Mutating a minibinder against a bacterial SnoaL-like domain protein

The target was a bacterial SnoaL-like domain protein, possibly one domain of a longer chain: MTEELTAFMQAYERANNSHVWANVAPMVAADATYWFTDGSYKGIEEIHQAVEATFEKLQDEVYKITELKWPVVSENVAVCTYKFSWQATIDGVKHSGGGRGTNVLEKQNNTWMIVHEHLSK

The starting design was a 93-residue minibinder: SDEEIAKMSDTQLLYFLVKYINELIAEAIDLPDEERKKILENGLEQLRKALEALKKKGLVDEKTAEQRMAGLRNWVEMQEEMIRLEKKRKAQQ

Here is the predicted structure of the unmutated complex.
Amino acid sequence: MTEELTAFMQAYERANNSHVWANVAPMVAADATYWFTDGSYKGIEEIHQAVEATFEKLQDEVYKITELKWPVVSENVAVCTYKFSWQATIDGVKHSGGGRGTNVLEKQNNTWMIVHEHLSK
Amino acid sequence: SDEEIAKMSDTQLLYFLVKYINELIAEAIDLPDEERKKILENGLEQLRKALEALKKKGLVDEKTAEQRMAGLRNWVEMQEEMIRLEKKRKAQQ
Repeated sequence: MTEELTAFMQAYERANNSHVWANVAPMVAADATYWFTDGSYKGIEEIHQAVEATFEKLQDEVYKITELKWPVVSENVAVCTYKFSWQATIDGVKHSGGGRGTNVLEKQNNTWMIVHEHLSK
Repeated sequence: SDEEIAKMSDTQLLYFLVKYINELIAEAIDLPDEERKKILENGLEQLRKALEALKKKGLVDEKTAEQRMAGLRNWVEMQEEMIRLEKKRKAQQ
């Protein structure tokens, strides 16, 4: 059970590192909520805009998920926690950062999707 | 329909294409892996043709069409891997 869920989150990491929304979007539920440090985004249209803005701002971004844990796992619902880090170029200057993440996953029509993501320091 | 597709935003179109793939997965989920893979590859080819037609009509640019197809292929690959892992887990129960 956690093997396939871990594979999902590893694919999510790779999708984010592709910096292509089309690779990320299938993994996110249409009515999902994302809470980033800069604001709250409800529904796929707002999440799309927030993710694209990040891809535009962070040049050559490398995003990593580490210390992935599964405090809740059931047949249709799962919750993970993790550490994330990133490094990128912003306006020609190298930056890095990171924090903690929590994702809620739900199995909908035989496919797992992110229904909530919360990123904090 | 072509009329409904022409009215869709880029995000709505992407979710429509993903929904089509997910319905194929659901219909084929209990089939042998080789047979399901063939069905999903045929589905991806149908979506490629649809995106090519929209591109020729000027409704989708080439970069967007390429990114949508790459995303759909990645989604199918991930779903096949998750199905394989689930079948392995259930066989061990």

The structures and outcomes below were all computed rather than measured, so every effect on binding is a prediction.

The site combined a nonpolar patch, including target Phe8, Ala11, Ala25, Pro26 and Met27, with a polar rim that included Glu4, Lys107, Asn110 and Thr111. Two binder helices covered it. Helix 2 ran from target Ile44 and His48 past Pro26 to Asn110, while helix 4 stretched from target Val20 across Phe8 to the target's N-terminus.

1. The first mutation, Q79N, shortened a helix 4 glutamine that rested against target Thr111. The calculation favored it, and it was carried forward. The new asparagine only grazed Thr111, but binder Ile25 now packed there, while binder Met78 lost contact with target Ala11 and Met27. The shorter amide may have let helix 2 settle closer to the threonine.

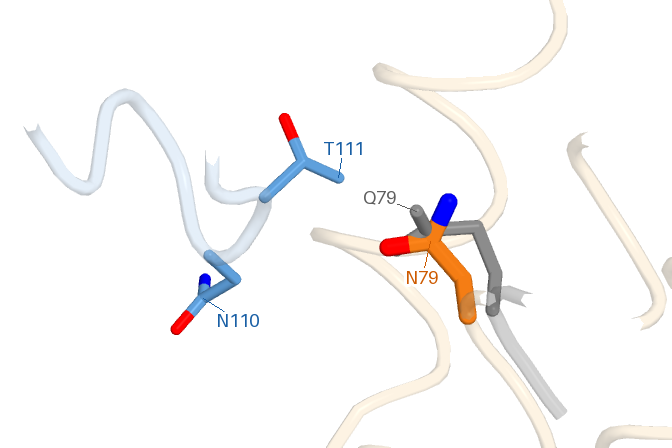
Q79N is shown near target Asn110 and Thr111, with the old side chain in gray, the new one in orange and target residues in blue. Throughout, dashed lines are the polar contacts of just the one model drawn; the description keeps to bonds found in a majority of the models.

2. I25V removed a methyl group from the helix 2 isoleucine that now met target Thr111. This was predicted to weaken binding greatly, and isoleucine stayed. The variant had no reliable bound pose, so its contacts could not be read, but valine may have been too short to fill the space.

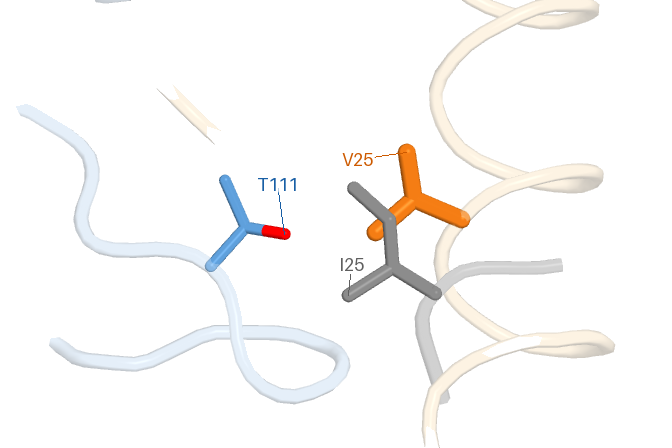
I25V is shown beside target Thr111.

3. In helix 2, N22Y put a large aromatic ring in place of an asparagine that brushed target Asn109 and Thr111. It was strongly disfavored by the calculation and was dropped. The binder could no longer be placed with confidence. A lightly touching residue does not necessarily have room to grow, and tyrosine may have crowded this stretch of the target.

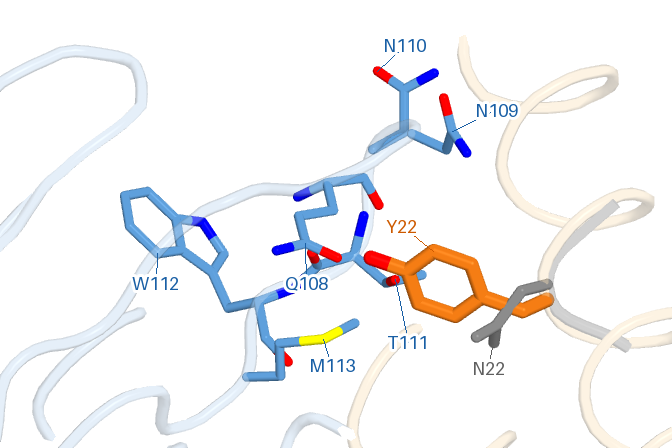
N22Y is overlaid on the earlier design's pose, alongside target Gln108 through Met113.

4. M78F exchanged a flexible helix 4 methionine, in contact with target Phe8, for a rigid ring. Predicted binding was essentially unchanged, so the best design so far kept its methionine. The phenylalanine reached target Ala7, Phe8 and Ala11, but binder Met82 lost its own contact with Phe8. The gain and the loss may have canceled.

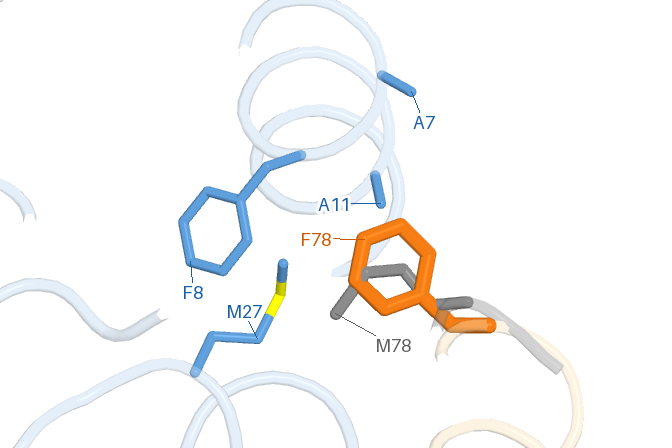
M78F is shown with target Ala7, Phe8, Ala11 and Met27.

5. Y15D replaced a helix 2 tyrosine that hydrogen-bonded to the backbone of target Ala25 and Val28 and lay against Ala25, Ala30 and Ile44. The mutation was predicted to destabilize the complex severely and was discarded. No dependable pose emerged. Aspartate probably could neither reach those backbone groups nor cover the nonpolar surface, where burying its charge would be costly.

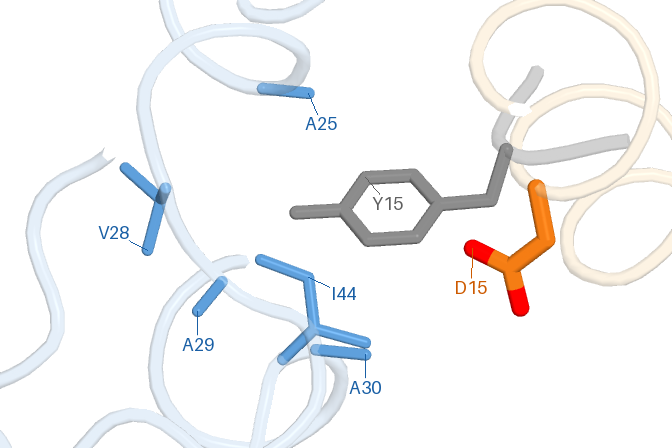
Y15D is laid onto the earlier design's pose near target Ala25, Val28, Ala30 and Ile44.

6. V18E introduced an acid where a helix 2 valine sat on target Pro26. The calculation disfavored it heavily, and valine remained. The binding geometry became uncertain, plausibly because a proline ring offers a carboxylate nothing to replace the water it must shed.

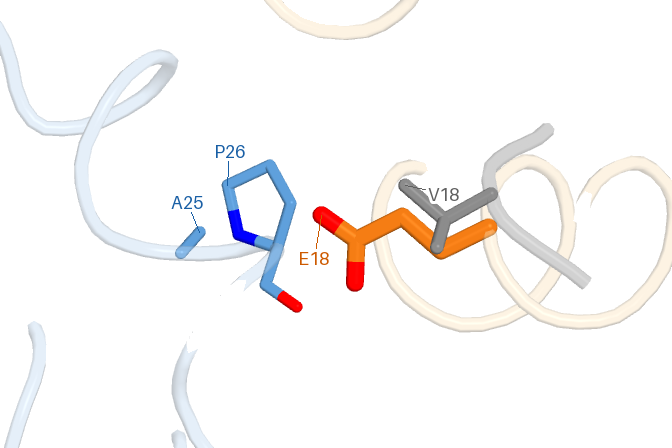
V18E is shown next to target Ala25 and Pro26.

7. G71V+M78W enlarged two helix 4 residues: a glycine that skimmed target Ala22 and Asn23, and the methionine on target Phe8. Together they were predicted to weaken binding sharply, and neither was kept. There was no trustworthy pose to inspect. Either side chain could have been too bulky, and this step could not separate them.

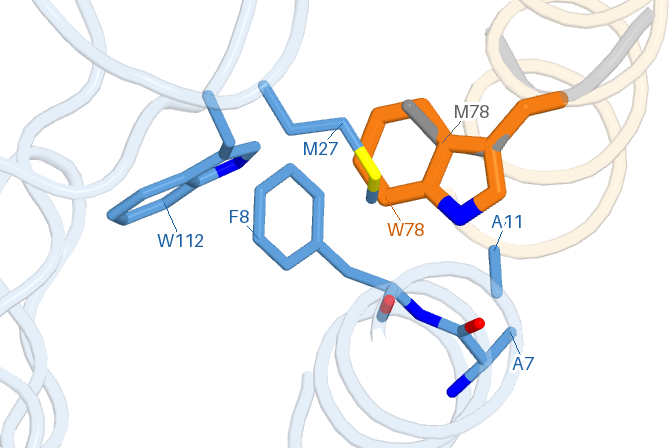
M78W is superimposed on the earlier design's pose among target Phe8, Ala11, Met27 and Trp112.

8. I29H placed a polar ring at the helix 2 position where isoleucine leaned on target Asn110. The calculation showed no real preference, and the best design so far stood. Histidine kept that contact, while binder Thr11 lost a hydrogen bond to target Trp21. This part of the rim apparently did not require a hydrophobic partner.

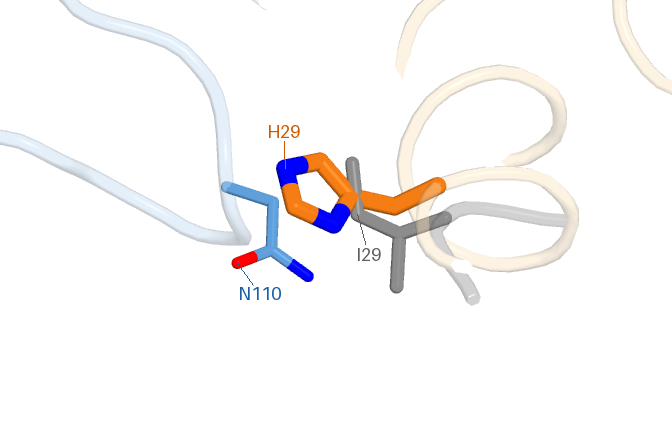
I29H is shown beside target Asn110.

9. W75V+L85K altered two helix 4 residues, a tryptophan spanning target Pro26, Met27 and Thr111 and a leucine against target Glu4. A large destabilization of the complex was predicted, so the pair was set aside. No convincing pose was found. Lysine could in principle pair with the glutamate, which makes losing the broad tryptophan ring the likelier cause, though neither mutation was tested alone.

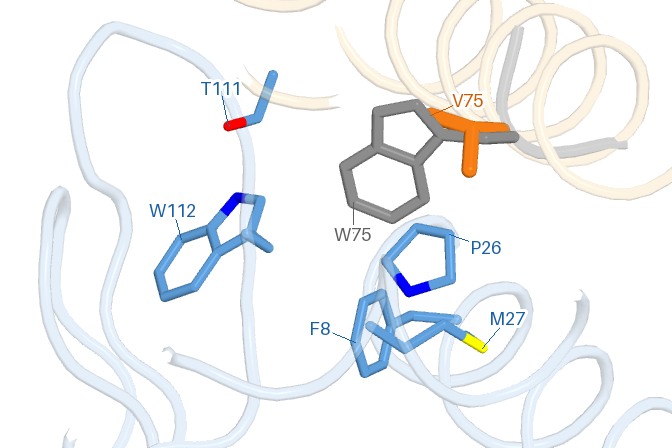
W75V is placed on the earlier design's pose near target Pro26, Met27 and Thr111.

10. V18I+M78F added a methyl group to the valine on target Pro26 and again swapped the methionine on target Phe8 for phenylalanine. The pair was predicted to strengthen binding, and both joined Q79N in the best design so far. Binder Ile18 covered target Ala25 as well as Pro26, and binder Phe78 met target Ala7, Phe8 and Ala11. Meanwhile, binder Met82 lost target Phe8 and Trp112, and binder Thr11 lost its bond to target Trp21. Since M78F alone had been neutral, the gain probably came from the extra reach of isoleucine, either by itself or together with the ring.

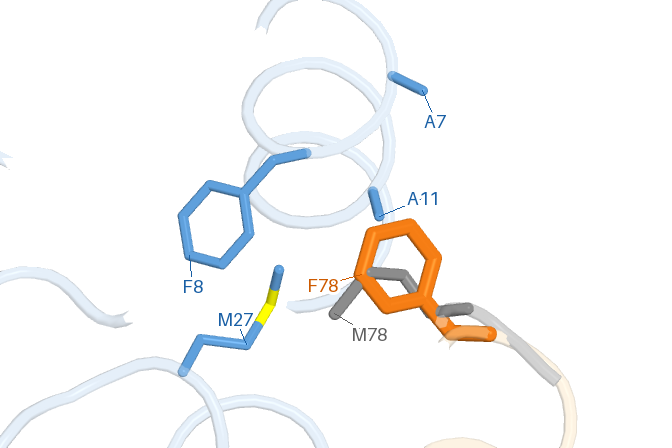
M78F, one mutation of the pair, is shown with target Ala7, Phe8, Ala11 and Met27.

11. N22Y+R68V changed two residues with only glancing contacts: the asparagine, now near target Thr111 and Met113, and a helix 4 arginine near target Ala22. The combination was strongly disfavored by the calculation and went no further. Its pose was unresolved. Tyrosine alone had done similar damage in step 3 and may have sufficed here, leaving the effect of valine unknown.

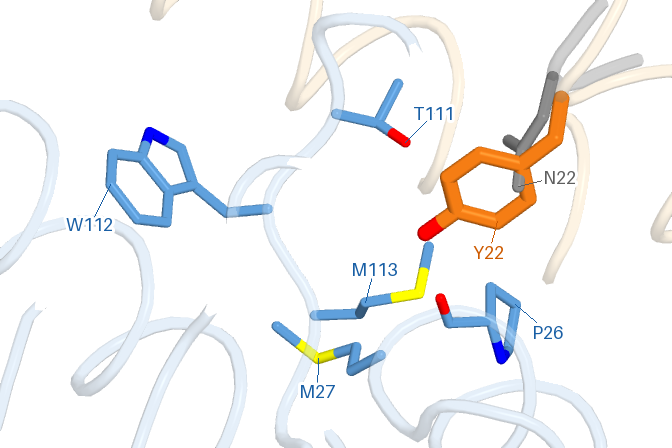
N22Y is overlaid on the earlier design's pose near target Pro26, Met27, Thr111 and Met113.

12. R68L changed only the arginine near target Ala22, trading its charge for a nonpolar branch. Binding was predicted to weaken, and arginine was retained. Leucine made no consistent target contact, binder Ile18 lost target Ala25, and binder Gln67 lost target Val20. The arginine may have helped position the helices indirectly.

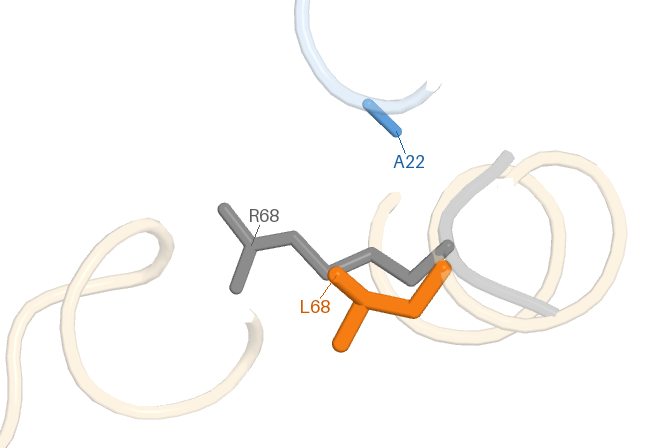
R68L is shown near target Ala22.

13. R68F put an aromatic ring in place of the same arginine at the edge of target Ala22. The calculation disfavored it, so it was not adopted. Phenylalanine touched the alanine just as lightly, and binder Leu85 lost contact with target Glu4. The local contacts did not explain the result, although both single replacements had removed a positive charge.

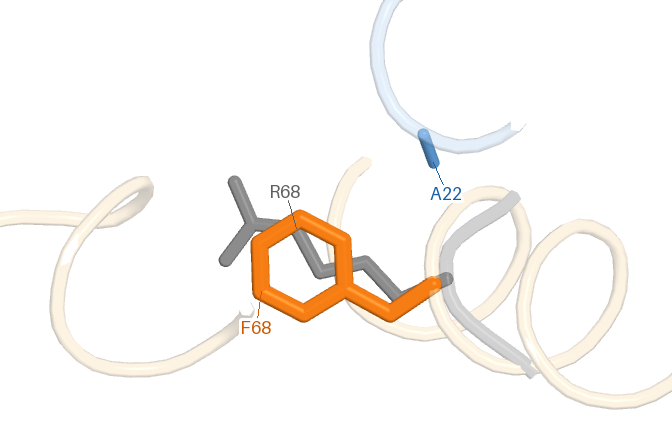
R68F is shown near target Ala22.

14. L14H+I18R brought polar side chains to helix 2, where leucine met target Ala25 and isoleucine covered Ala25 and Pro26. The two were predicted to destabilize the complex greatly and were rejected. The model gave no reliable placement. Their separate effects were unknown, but alongside V18E the result suggested that this nonpolar patch tolerated charge of either sign poorly.

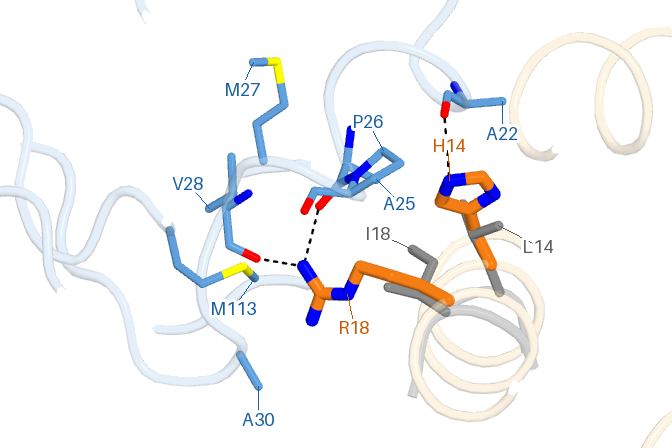
L14H+I18R is shown with target Ala22, Ala25, Pro26 and Met27.

15. I29A cut the helix 2 isoleucine on target Asn110 back to a methyl group. This was predicted to stabilize the complex, and it entered the best design so far. Alanine scarcely reached Asn110, while binder Glu86, on the other helix, gained a backbone hydrogen bond with target Glu4. Because the bulky histidine had changed little, small size or alanine's strong preference for helices may have been what helped.

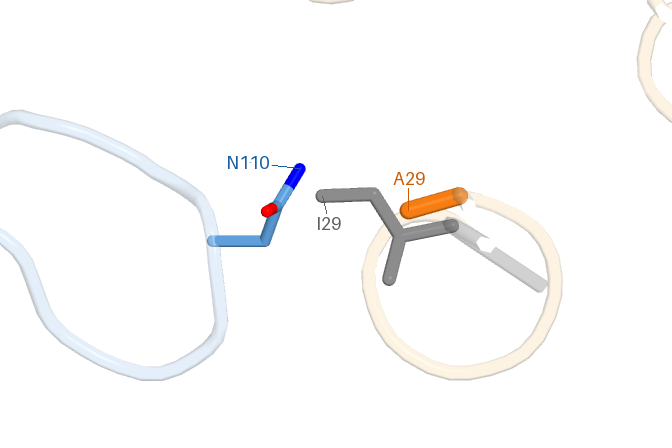
I29A is shown beside target Asn110.

16. G71K+R89V replaced the glycine beside target Ala22 and Asn23, along with a helix 4 arginine that touched target Met1 and formed a salt bridge with Glu4. The calculation disfavored the pair by a wide margin, and it was dropped. No clear pose remained. Crowding at the glycine position would fit step 7 as well, but the lost salt bridge was also a plausible cause.

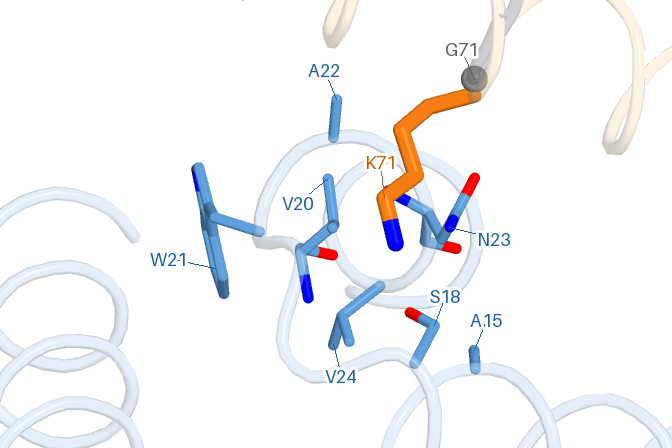
G71K is laid onto the earlier design's pose near target Val20, Trp21, Ala22 and Asn23.

The best design overall carried V18I+I29A+M78F+Q79N. It had a confidently modeled interface and was strongly favored over the start by the calculation.

Its sequence was: SDEEIAKMSDTQLLYFLIKYINELIAEAADLPDEERKKILENGLEQLRKALEALKKKGLVDEKTAEQRMAGLRNWVEFNEEMIRLEKKRKAQQ

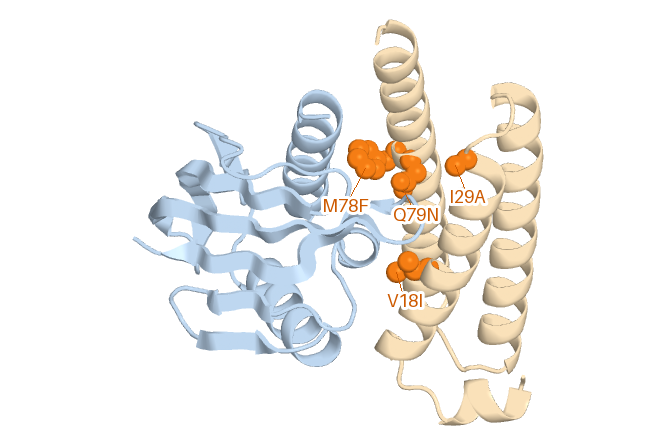
The final complex is shown with the target in pale blue, the binder in pale orange and the side chains that differ from the start as orange spheres.

For this target, the predictions favored a closely fitted nonpolar center. Binder Leu14 and Ile18 covered the patch at target Ala25 and Pro26, and binder Trp75 spanned target Pro26, Met27 and Thr111. Binder Tyr15 supplied both a ring for packing and hydrogen bonds to the target backbone. Binder position 25 preferred isoleucine to valine, while position 78 accepted methionine or phenylalanine against target Phe8.

Around that center, the final model held hydrogen bonds from binder Ser9, Thr11 and Asn74 to target Glu45, His48 and Asn23, respectively, and salt bridges from binder Glu86 and Arg89 to target Lys107 and Glu4, though none of these residues was mutated alone. Near target Asn110 and Thr111, the predictions favored compact binder residues: alanine at 29 and asparagine at 22 and 79. They argued against acids at binder positions 15 and 18, tyrosine at 22 and nonpolar replacements for Arg68. On the weaker evidence of paired mutations, they also favored keeping binder positions 14 and 18 nonpolar, Gly71 small and Trp75 large.